Mutating a nanobody against a Chryseobacterium cupin

Target, a cupin domain-containing protein from Chryseobacterium: MGKSYLAPLTSNKDVNVPLSNVTFEPGCRNNWHSHTGGQLLIVVGGEGLYQERGKPVRRLKPGDIVEIAPNVEHWHGATADNWFSHLATNGNPQTNQNIWLEAVSDEEFAEANKK

Starting nanobody, numbered sequentially along its chain: QVQLVESGGGSVQAGGSLRLSCAASGSISSFDQIGWYRQAPGKQRELVAAILSSGGTYYADFVKGRFTISRDNAKNTVYLQMNSLKPEDTAVYYCKAINERPRRPGELLSYWGQGTQVTVSS

Backbone model:
């Protein structure tokens, strides 16, 4: 599972849009999870994978925006071959809670990488 | 470093109840999530229920309405009350505690207990 890196970009609580850059090494992905406040991903580099529970995987490229609805189970990360970098901000950031589920198996990940 | 010890498993007839306990060696309020997973023979572990540091709870669809997760911070213990048990609930039940890593999103510090057997006979 490689490493991921977070760089917080904002700190002004009155603006209340906490924004971070997140970068994944090739093959790195997070667990299945959900956000009670939802989340926006804004792809800025590389090539990523995003999948909601029960739905097909979506490949991501720079310029893509992913709107993740509250409580939707999903995962995302880099493809096996490329770095992936995105901006992220959670909806309702003062009350948002994350719920972490199972890891994305090597079999699921290999299937997700198929073009 | 953190130890989790499950107890309360056993054998029960269908329709019966059991209460599982997960005692932590440290403060349970310091974890972002503590939950129960189960593993039936030949199957992968699956999340059953979780309680968040805020007190919010999550239940898998298959157990919703029959099981209740709760915690006692003074005893550093998380409970799973299991009612209306079915033979399909037969599994080893594991406690898991999670801390998020703010500088490495999606990378979790997690700890597992050794499990407690639950057997439900028809």
């Amino acid at each position: 599972m490689g490493k991921s890196y977070l760089a917080p970009l904002t700190s002004n609580k009155d603006v209340n849009v906490p924004l971070s850059n997140v970068t994944f090494e090739p093959g790195c992905r997070n667990n299945w999870h959900s956000h009670t406040g939802g989340q926006l991903l804004i792809v800025v580099g590389g090539e990523g994978l995003y999948q909601e529970r029960g739905k097909p995987v979506r490949r991501l490229k720079p310029g893509d925006i992913v709107e993740i609805a509250p409580n939707v189970e999903h995962w995302h990360g880099a493809t096996a071959d490329n770095w992936f970098s995105h901006l992220a901000t959670n909806g309702n950031p003062q009350t948002n809670q994350n719920i972490w589920l199972e890891a994305v198996s090597d079999e699921e990940f290999a299937e997700a990488n198929k073009k | 470093q953190v130890q989790l010890v499950e107890s309360g498993g056993g054998s029960v007839q269908a329709g019966g109840s059991l209460r599982l306990s997960c005692a932590a060696s440290g403060s349970i309020s310091s974890f972002d999530q503590i939950g129960w997973y189960r593993q039936a023979p030949g199957k992968q572990r699956e999340l059953v229920a979780a309680i968040l540091s805020s007190g919010g709870t999550y239940y898998a669809d298959f157990v919703k309405g029959r099981f209740t997760i709760s915690r006692d911070n003074a005893k550093n213990t998380v409970y799973l009350q299991m009612n209306s048990l079915k033979p399909e609930d037969t599994a080893v039940y594991y406690c898991k505690a999670i801390n998020e890593r703010p500088r490495r999103p999606g990378e979790l510090l997690s700890y597992w207990g050794q499990g407690t057997q639950v057997t439900v006979s028809s």

All structures and binding outcomes here are computer predictions, not measurements.

Q: Do you expect L52I in CDR2, with P105D and L108V in CDR3, to push affinity up or down?

A: Neither, by prediction, so the starting nanobody remains the reference, the best design so far. I52 still packs against target Q97 and I99, and V108 against target W100, suggesting that similar hydrophobic side chains can substitute. D105 keeps the backbone hydrogen bond to target S4 and contact with V22, trading L6 for F24 and a hydrogen bond to N30.

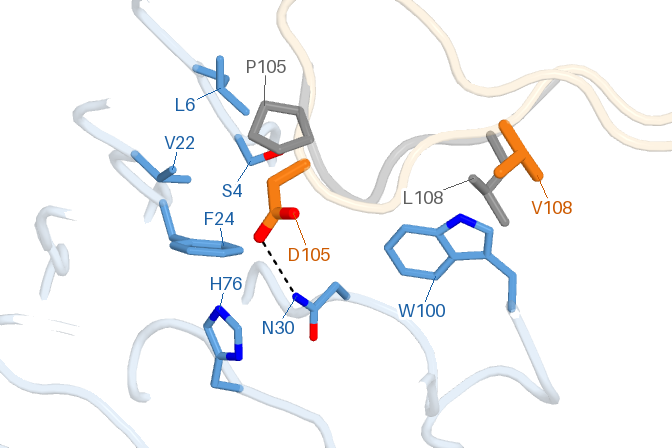
P105D and L108V near target S4, L6, V22, F24, N30 and W100, with old side chains gray, new ones orange and target residues blue. Throughout, dashed lines are the polar contacts of just the one model drawn; only those that persist from model to model count as bonds in the text.

Q: Give a verdict on E107H in CDR3: tighter, looser or the same predicted binding?

A: Tighter, and this design becomes the reference. The glutamate only grazes the target's N-terminus. Histidine hydrogen-bonds to the backbone of target G2 and S4 and packs against K3, S4 and C28, while binder R104 gains contact with target Y5. A ring that can both pack and donate hydrogen bonds seems to suit this exposed backbone.

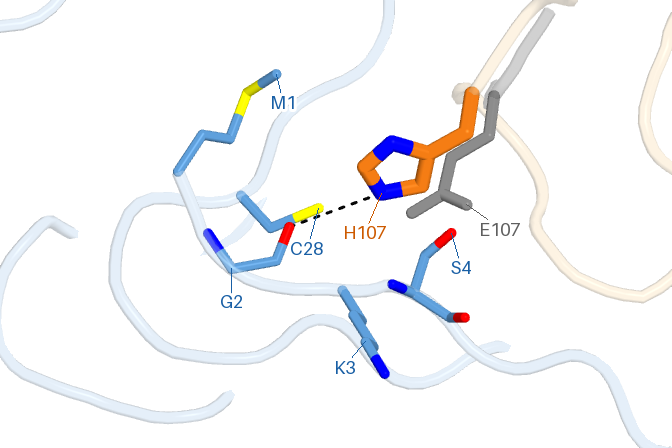
E107H beside target G2, K3, S4 and C28.

Q: Is predicted binding lost with E100D, P105A and H107E, all in CDR3?

A: Yes, it falls sharply, and no reliable pose emerges. These mutations shorten the acid that hydrogen-bonds to target N98 and W100, remove the proline lying against target S4, Y5, L6 and V22, and undo the histidine. Their separate effects are unknown.

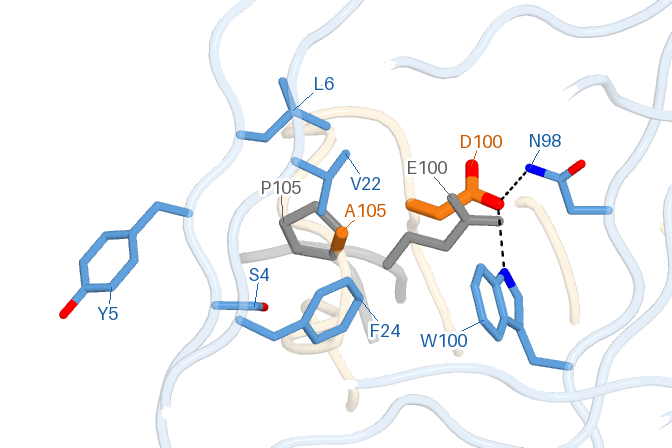
P105A and E100D with target S4, Y5, L6, V22, N98 and W100.

Q: Which way does modelled affinity move with S54P in CDR2, plus E100D and H107E?

A: Down. P54 lacks serine's hydrogen bond to target Q97, D100 reaches target W100 but not N98, and E107 has no lasting contact. Binder Y58 also loses target E73 and L101. New contacts from binder Y37, L47 and G55 apparently cannot compensate.

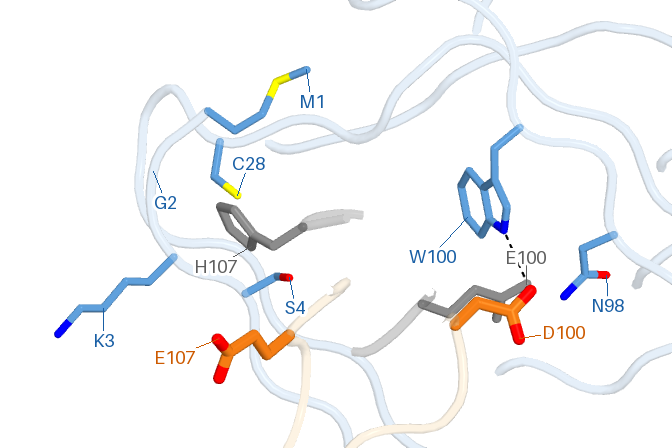
E100D and H107E with target G2, K3, S4, C28, N98 and W100.

Q: Is binding predicted to be tighter, looser or the same with R103G in CDR3?

A: Much looser. Arginine packs against target P8, whereas glycine makes a backbone hydrogen bond with target L6. Binder E100 loses its bond to target N98, and binder P105 its packing on target S4. Glycine's flexibility may unsettle the wider loop.

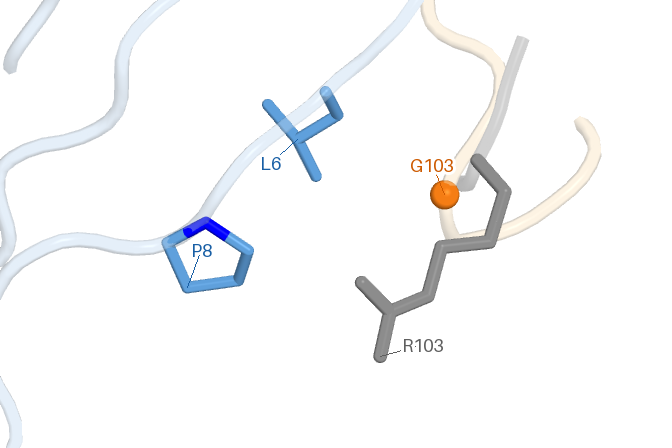
R103G beside target L6 and P8.

Q: Does the model lose binding with Y58L in CDR2 and R103Y and R104P in CDR3?

A: Yes, heavily, leaving no trustworthy placement. Binder Y58 packs against target I99 and L101 and hydrogen-bonds to E73, a bond leucine cannot make. The arginines that touch target P8 and Y5 go too, so no single cause stands out.

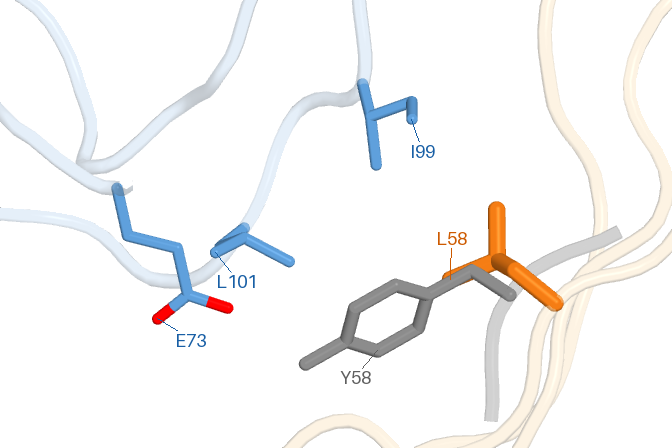
Y58L with target E73, I99 and L101.

Q: Would you expect R103E, P105I and S110D in CDR3 to raise or lower affinity?

A: They lower predicted affinity greatly, and the pose is uncertain. Binder S110 has no stable contact to lose, but R103 and P105 both rest on the target strand from S4 to P8. Added negative charge or the loss of proline's rigidity could disturb that fit.

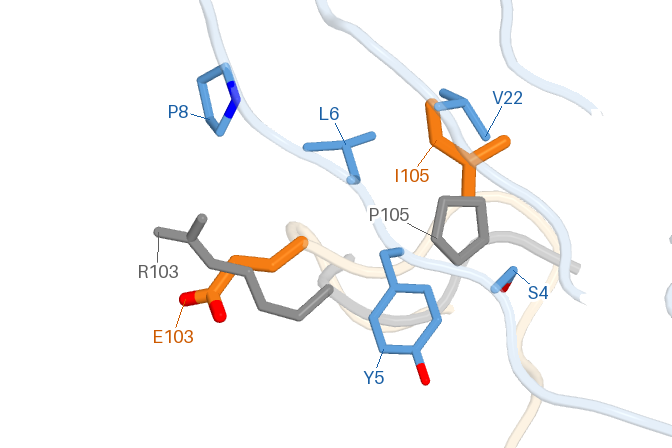
P105I and R103E, laid onto the reference pose, near target S4, Y5, L6, P8 and V22.

Q: What is your verdict on R104I, G106P and L108T in CDR3?

A: Far looser in the model, with no dependable pose. Binder R104 packs against target Y5 and L108 against target W100, while G106 just brushes the target. Proline may restrict the loop's turn, and polar threonine may suit tryptophan poorly, but neither is tested alone.

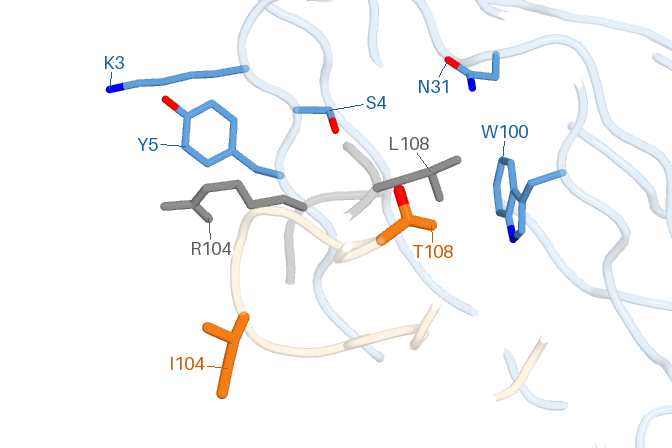
L108T and R104I near target S4, Y5, N31 and W100.

Q: Is predicted binding lost with Q33D in CDR1, L52E in CDR2 and R103D in CDR3?

A: Yes, steeply, and the complex cannot be placed reliably. Acids replace a hydrogen-bond donor to the backbone of target W100, a leucine against target Q97 and I99, and the arginine on target P8. Carboxylates are plausibly ill suited to all these jobs.

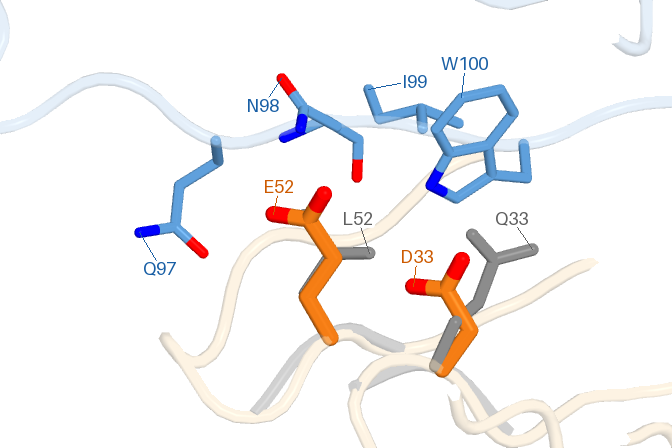
L52E and Q33D, laid onto the reference pose, with target Q97, N98, I99 and W100.

Q: Do E100L, R104L and G106Y in CDR3 send computed affinity up or down?

A: Far down, without a convincing pose. Leucine cannot reproduce binder E100's hydrogen bonds to target N98 and W100. The contact between binder R104 and target Y5 is also at stake, and tyrosine may crowd the space glycine leaves.

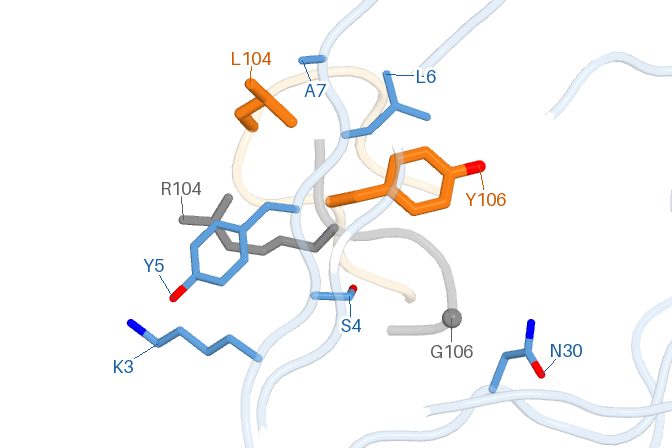
G106Y and R104L, laid onto the reference pose, near target S4, Y5, L6 and N30.

Q: Tighter, looser or the same with Q33N in CDR1 and R103F and L108R in CDR3?

A: Much looser, by prediction, and the binding mode is unresolved. Asparagine may be too short to reach the backbone of target W100, and R108 puts a charge where leucine meets that residue's ring. Phenylalanine also replaces the arginine on target P8, so the causes cannot be separated.

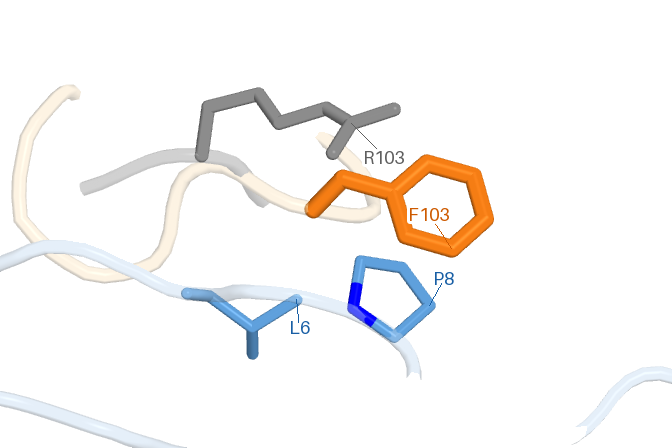
R103F, laid onto the reference pose, beside target L6 and P8.

Q: Is modelled binding lost with P105A alone?

A: Yes, it declines. Alanine keeps the backbone bond to target S4 and packing on L6 and V22, but not the packing on S4 and Y5. Binder R104 loses target Y5, and H107 its bond to target G2. In this pose, proline seems to hold its neighbours in place.

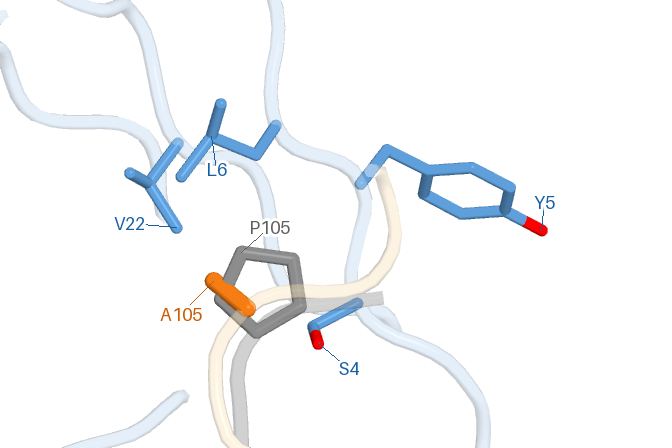
P105A with target S4, Y5, L6 and V22.

Q: What is your view of S54P, E100D and P105A together: affinity up or down?

A: Far up in the prediction, making this the new reference. The pose shifts. P54 packs against target T95, replacing serine's bond to Q97. D100 hydrogen-bonds to and packs against both target N98 and W100, and A105 now lies on target Y5 and A7.

The binder's framework joins in: Y37 bonds to the backbone of target W100 and L101, and Q44 packs against target E102. Binder Y58 gives up target E73, and the arginines at 103 and 104 release target P8 and Y5. Each mutation has already appeared in a weaker design, so the gain seems to belong to the combination, with H107 retained.

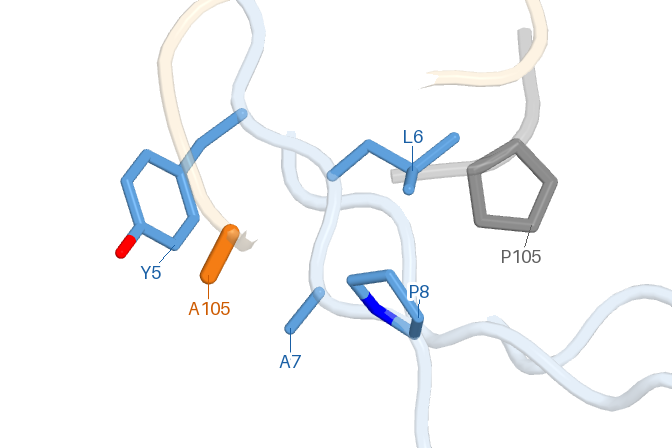
P105A, with the old binder laid onto the new pose, near target Y5, L6, A7 and P8.

Q: Give a verdict on K96S at the base of CDR3: how does predicted binding compare?

A: Looser. Lysine only skims target N31, and serine makes no persistent contact. So small a difference in contacts does not explain the decline.

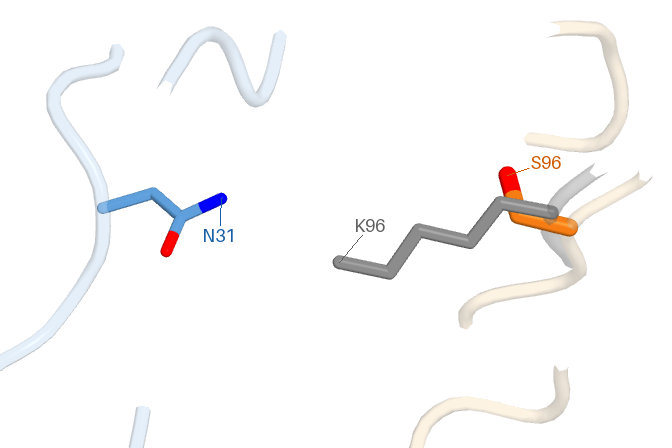
K96S near target N31.

Q: Is binding expected to be lost with R101F in CDR3?

A: Yes, the drop is large and no credible pose remains. Arginine hydrogen-bonds to the backbone of target N96. Phenylalanine's side chain has no donor, so it probably removes an important anchor.

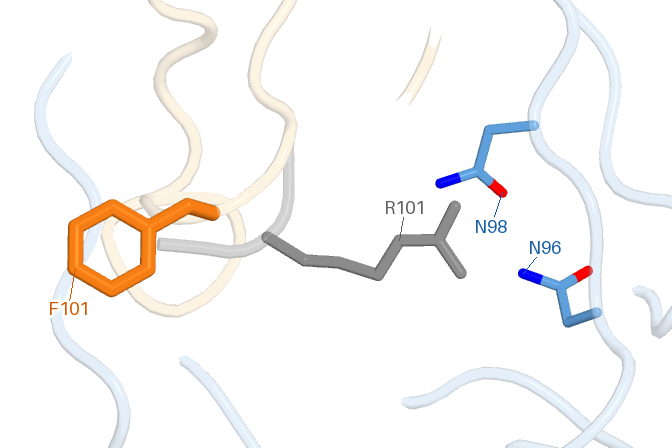
R101F, laid onto the reference pose, beside target N96 and N98.

Q: Does P102M in CDR3 push predicted affinity up or down?

A: Down. Proline packs against target L6, which methionine hardly reaches. The pose moves, and although binder S53 and R103 find new contacts, Y37 loses target L101, Q44 loses target E102 and P54 loses target T95. The rigid ring likely helps set the loop's shape.

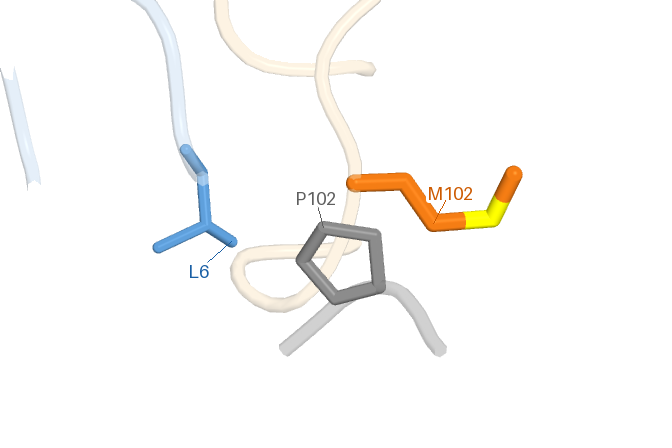
P102M beside target L6.

Q: Is modelled binding tighter, looser or unchanged with G56Y in CDR2 and A105L and G106F in CDR3?

A: Far looser, with no secure placement. Binder G56 sits at the edge of target Q97, A105 fits against target Y5 and A7, and G106 pairs its backbone with target L6. Larger side chains may prevent this close approach, though which matters most is unknown.

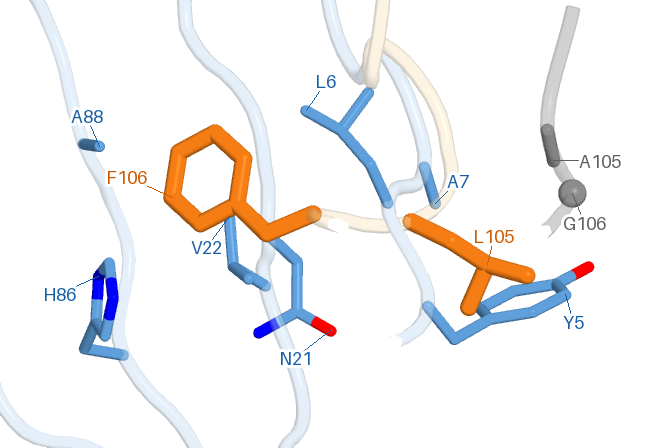
A105L and G106F, laid onto the reference pose, near target Y5, L6, A7 and V22.

Q: Is predicted binding lost with P54S in CDR2 and R104L and H107E in CDR3?

A: Yes, it weakens. S54 trades target T95 for a bond to Q97, and position 104 stays marginal. E107 packs against target K3 and Y5 but lacks histidine's bond to the S4 backbone. Binder L108 gains target Y5, but Y37 loses its bond to target W100, Q44 loses target E102 and L52 loses target I99.

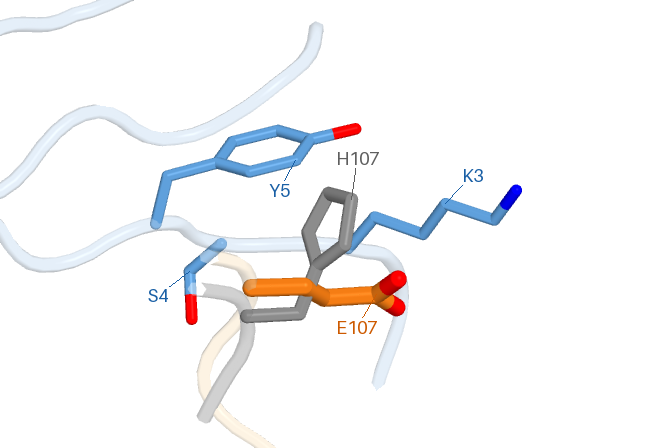
H107E with target K3, S4 and Y5.

The best design carries S54P, E100D, P105A and E107H. It has a confidently modelled interface and is predicted to bind far better than the start.

Final nanobody: QVQLVESGGGSVQAGGSLRLSCAASGSISSFDQIGWYRQAPGKQRELVAAILSPGGTYYADFVKGRFTISRDNAKNTVYLQMNSLKPEDTAVYYCKAINDRPRRAGHLLSYWGQGTQVTVSS

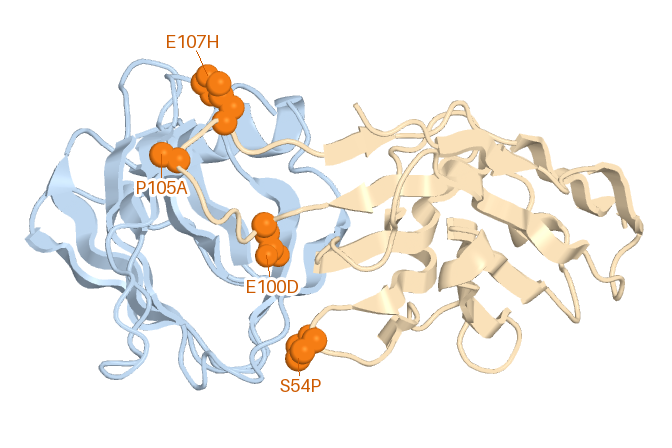
The final complex, with the target pale blue, the binder pale orange and side chains that differ from the start as orange spheres.

The predictions favor a binder that grips two stretches of this target. Along target S4 to A7, binder G106 and L108 pair backbone to backbone, while P102, A105 and H107 supply packing. Histidine at 107 is the one individually demonstrated gain, and alanine at 105 is favored only alongside P54 and D100.

Along target T95 to A103, the favored design offers hydrogen-bond donors to the backbone from binder Q33, Y37, Q44 and R101, and a short acid, D100, to target N98 and W100. Hydrophobic binder residues L47, L52, Y58 and I98 cover target I99, W100 and L101, with P54 against T95.

The single mutations argue against replacing binder K96, R101 or P102, or putting glycine at 103. Less certainly, since they come in groups, the predictions disfavor bulk at 105 and 106, acids at 33 and 52, and polar side chains at 108.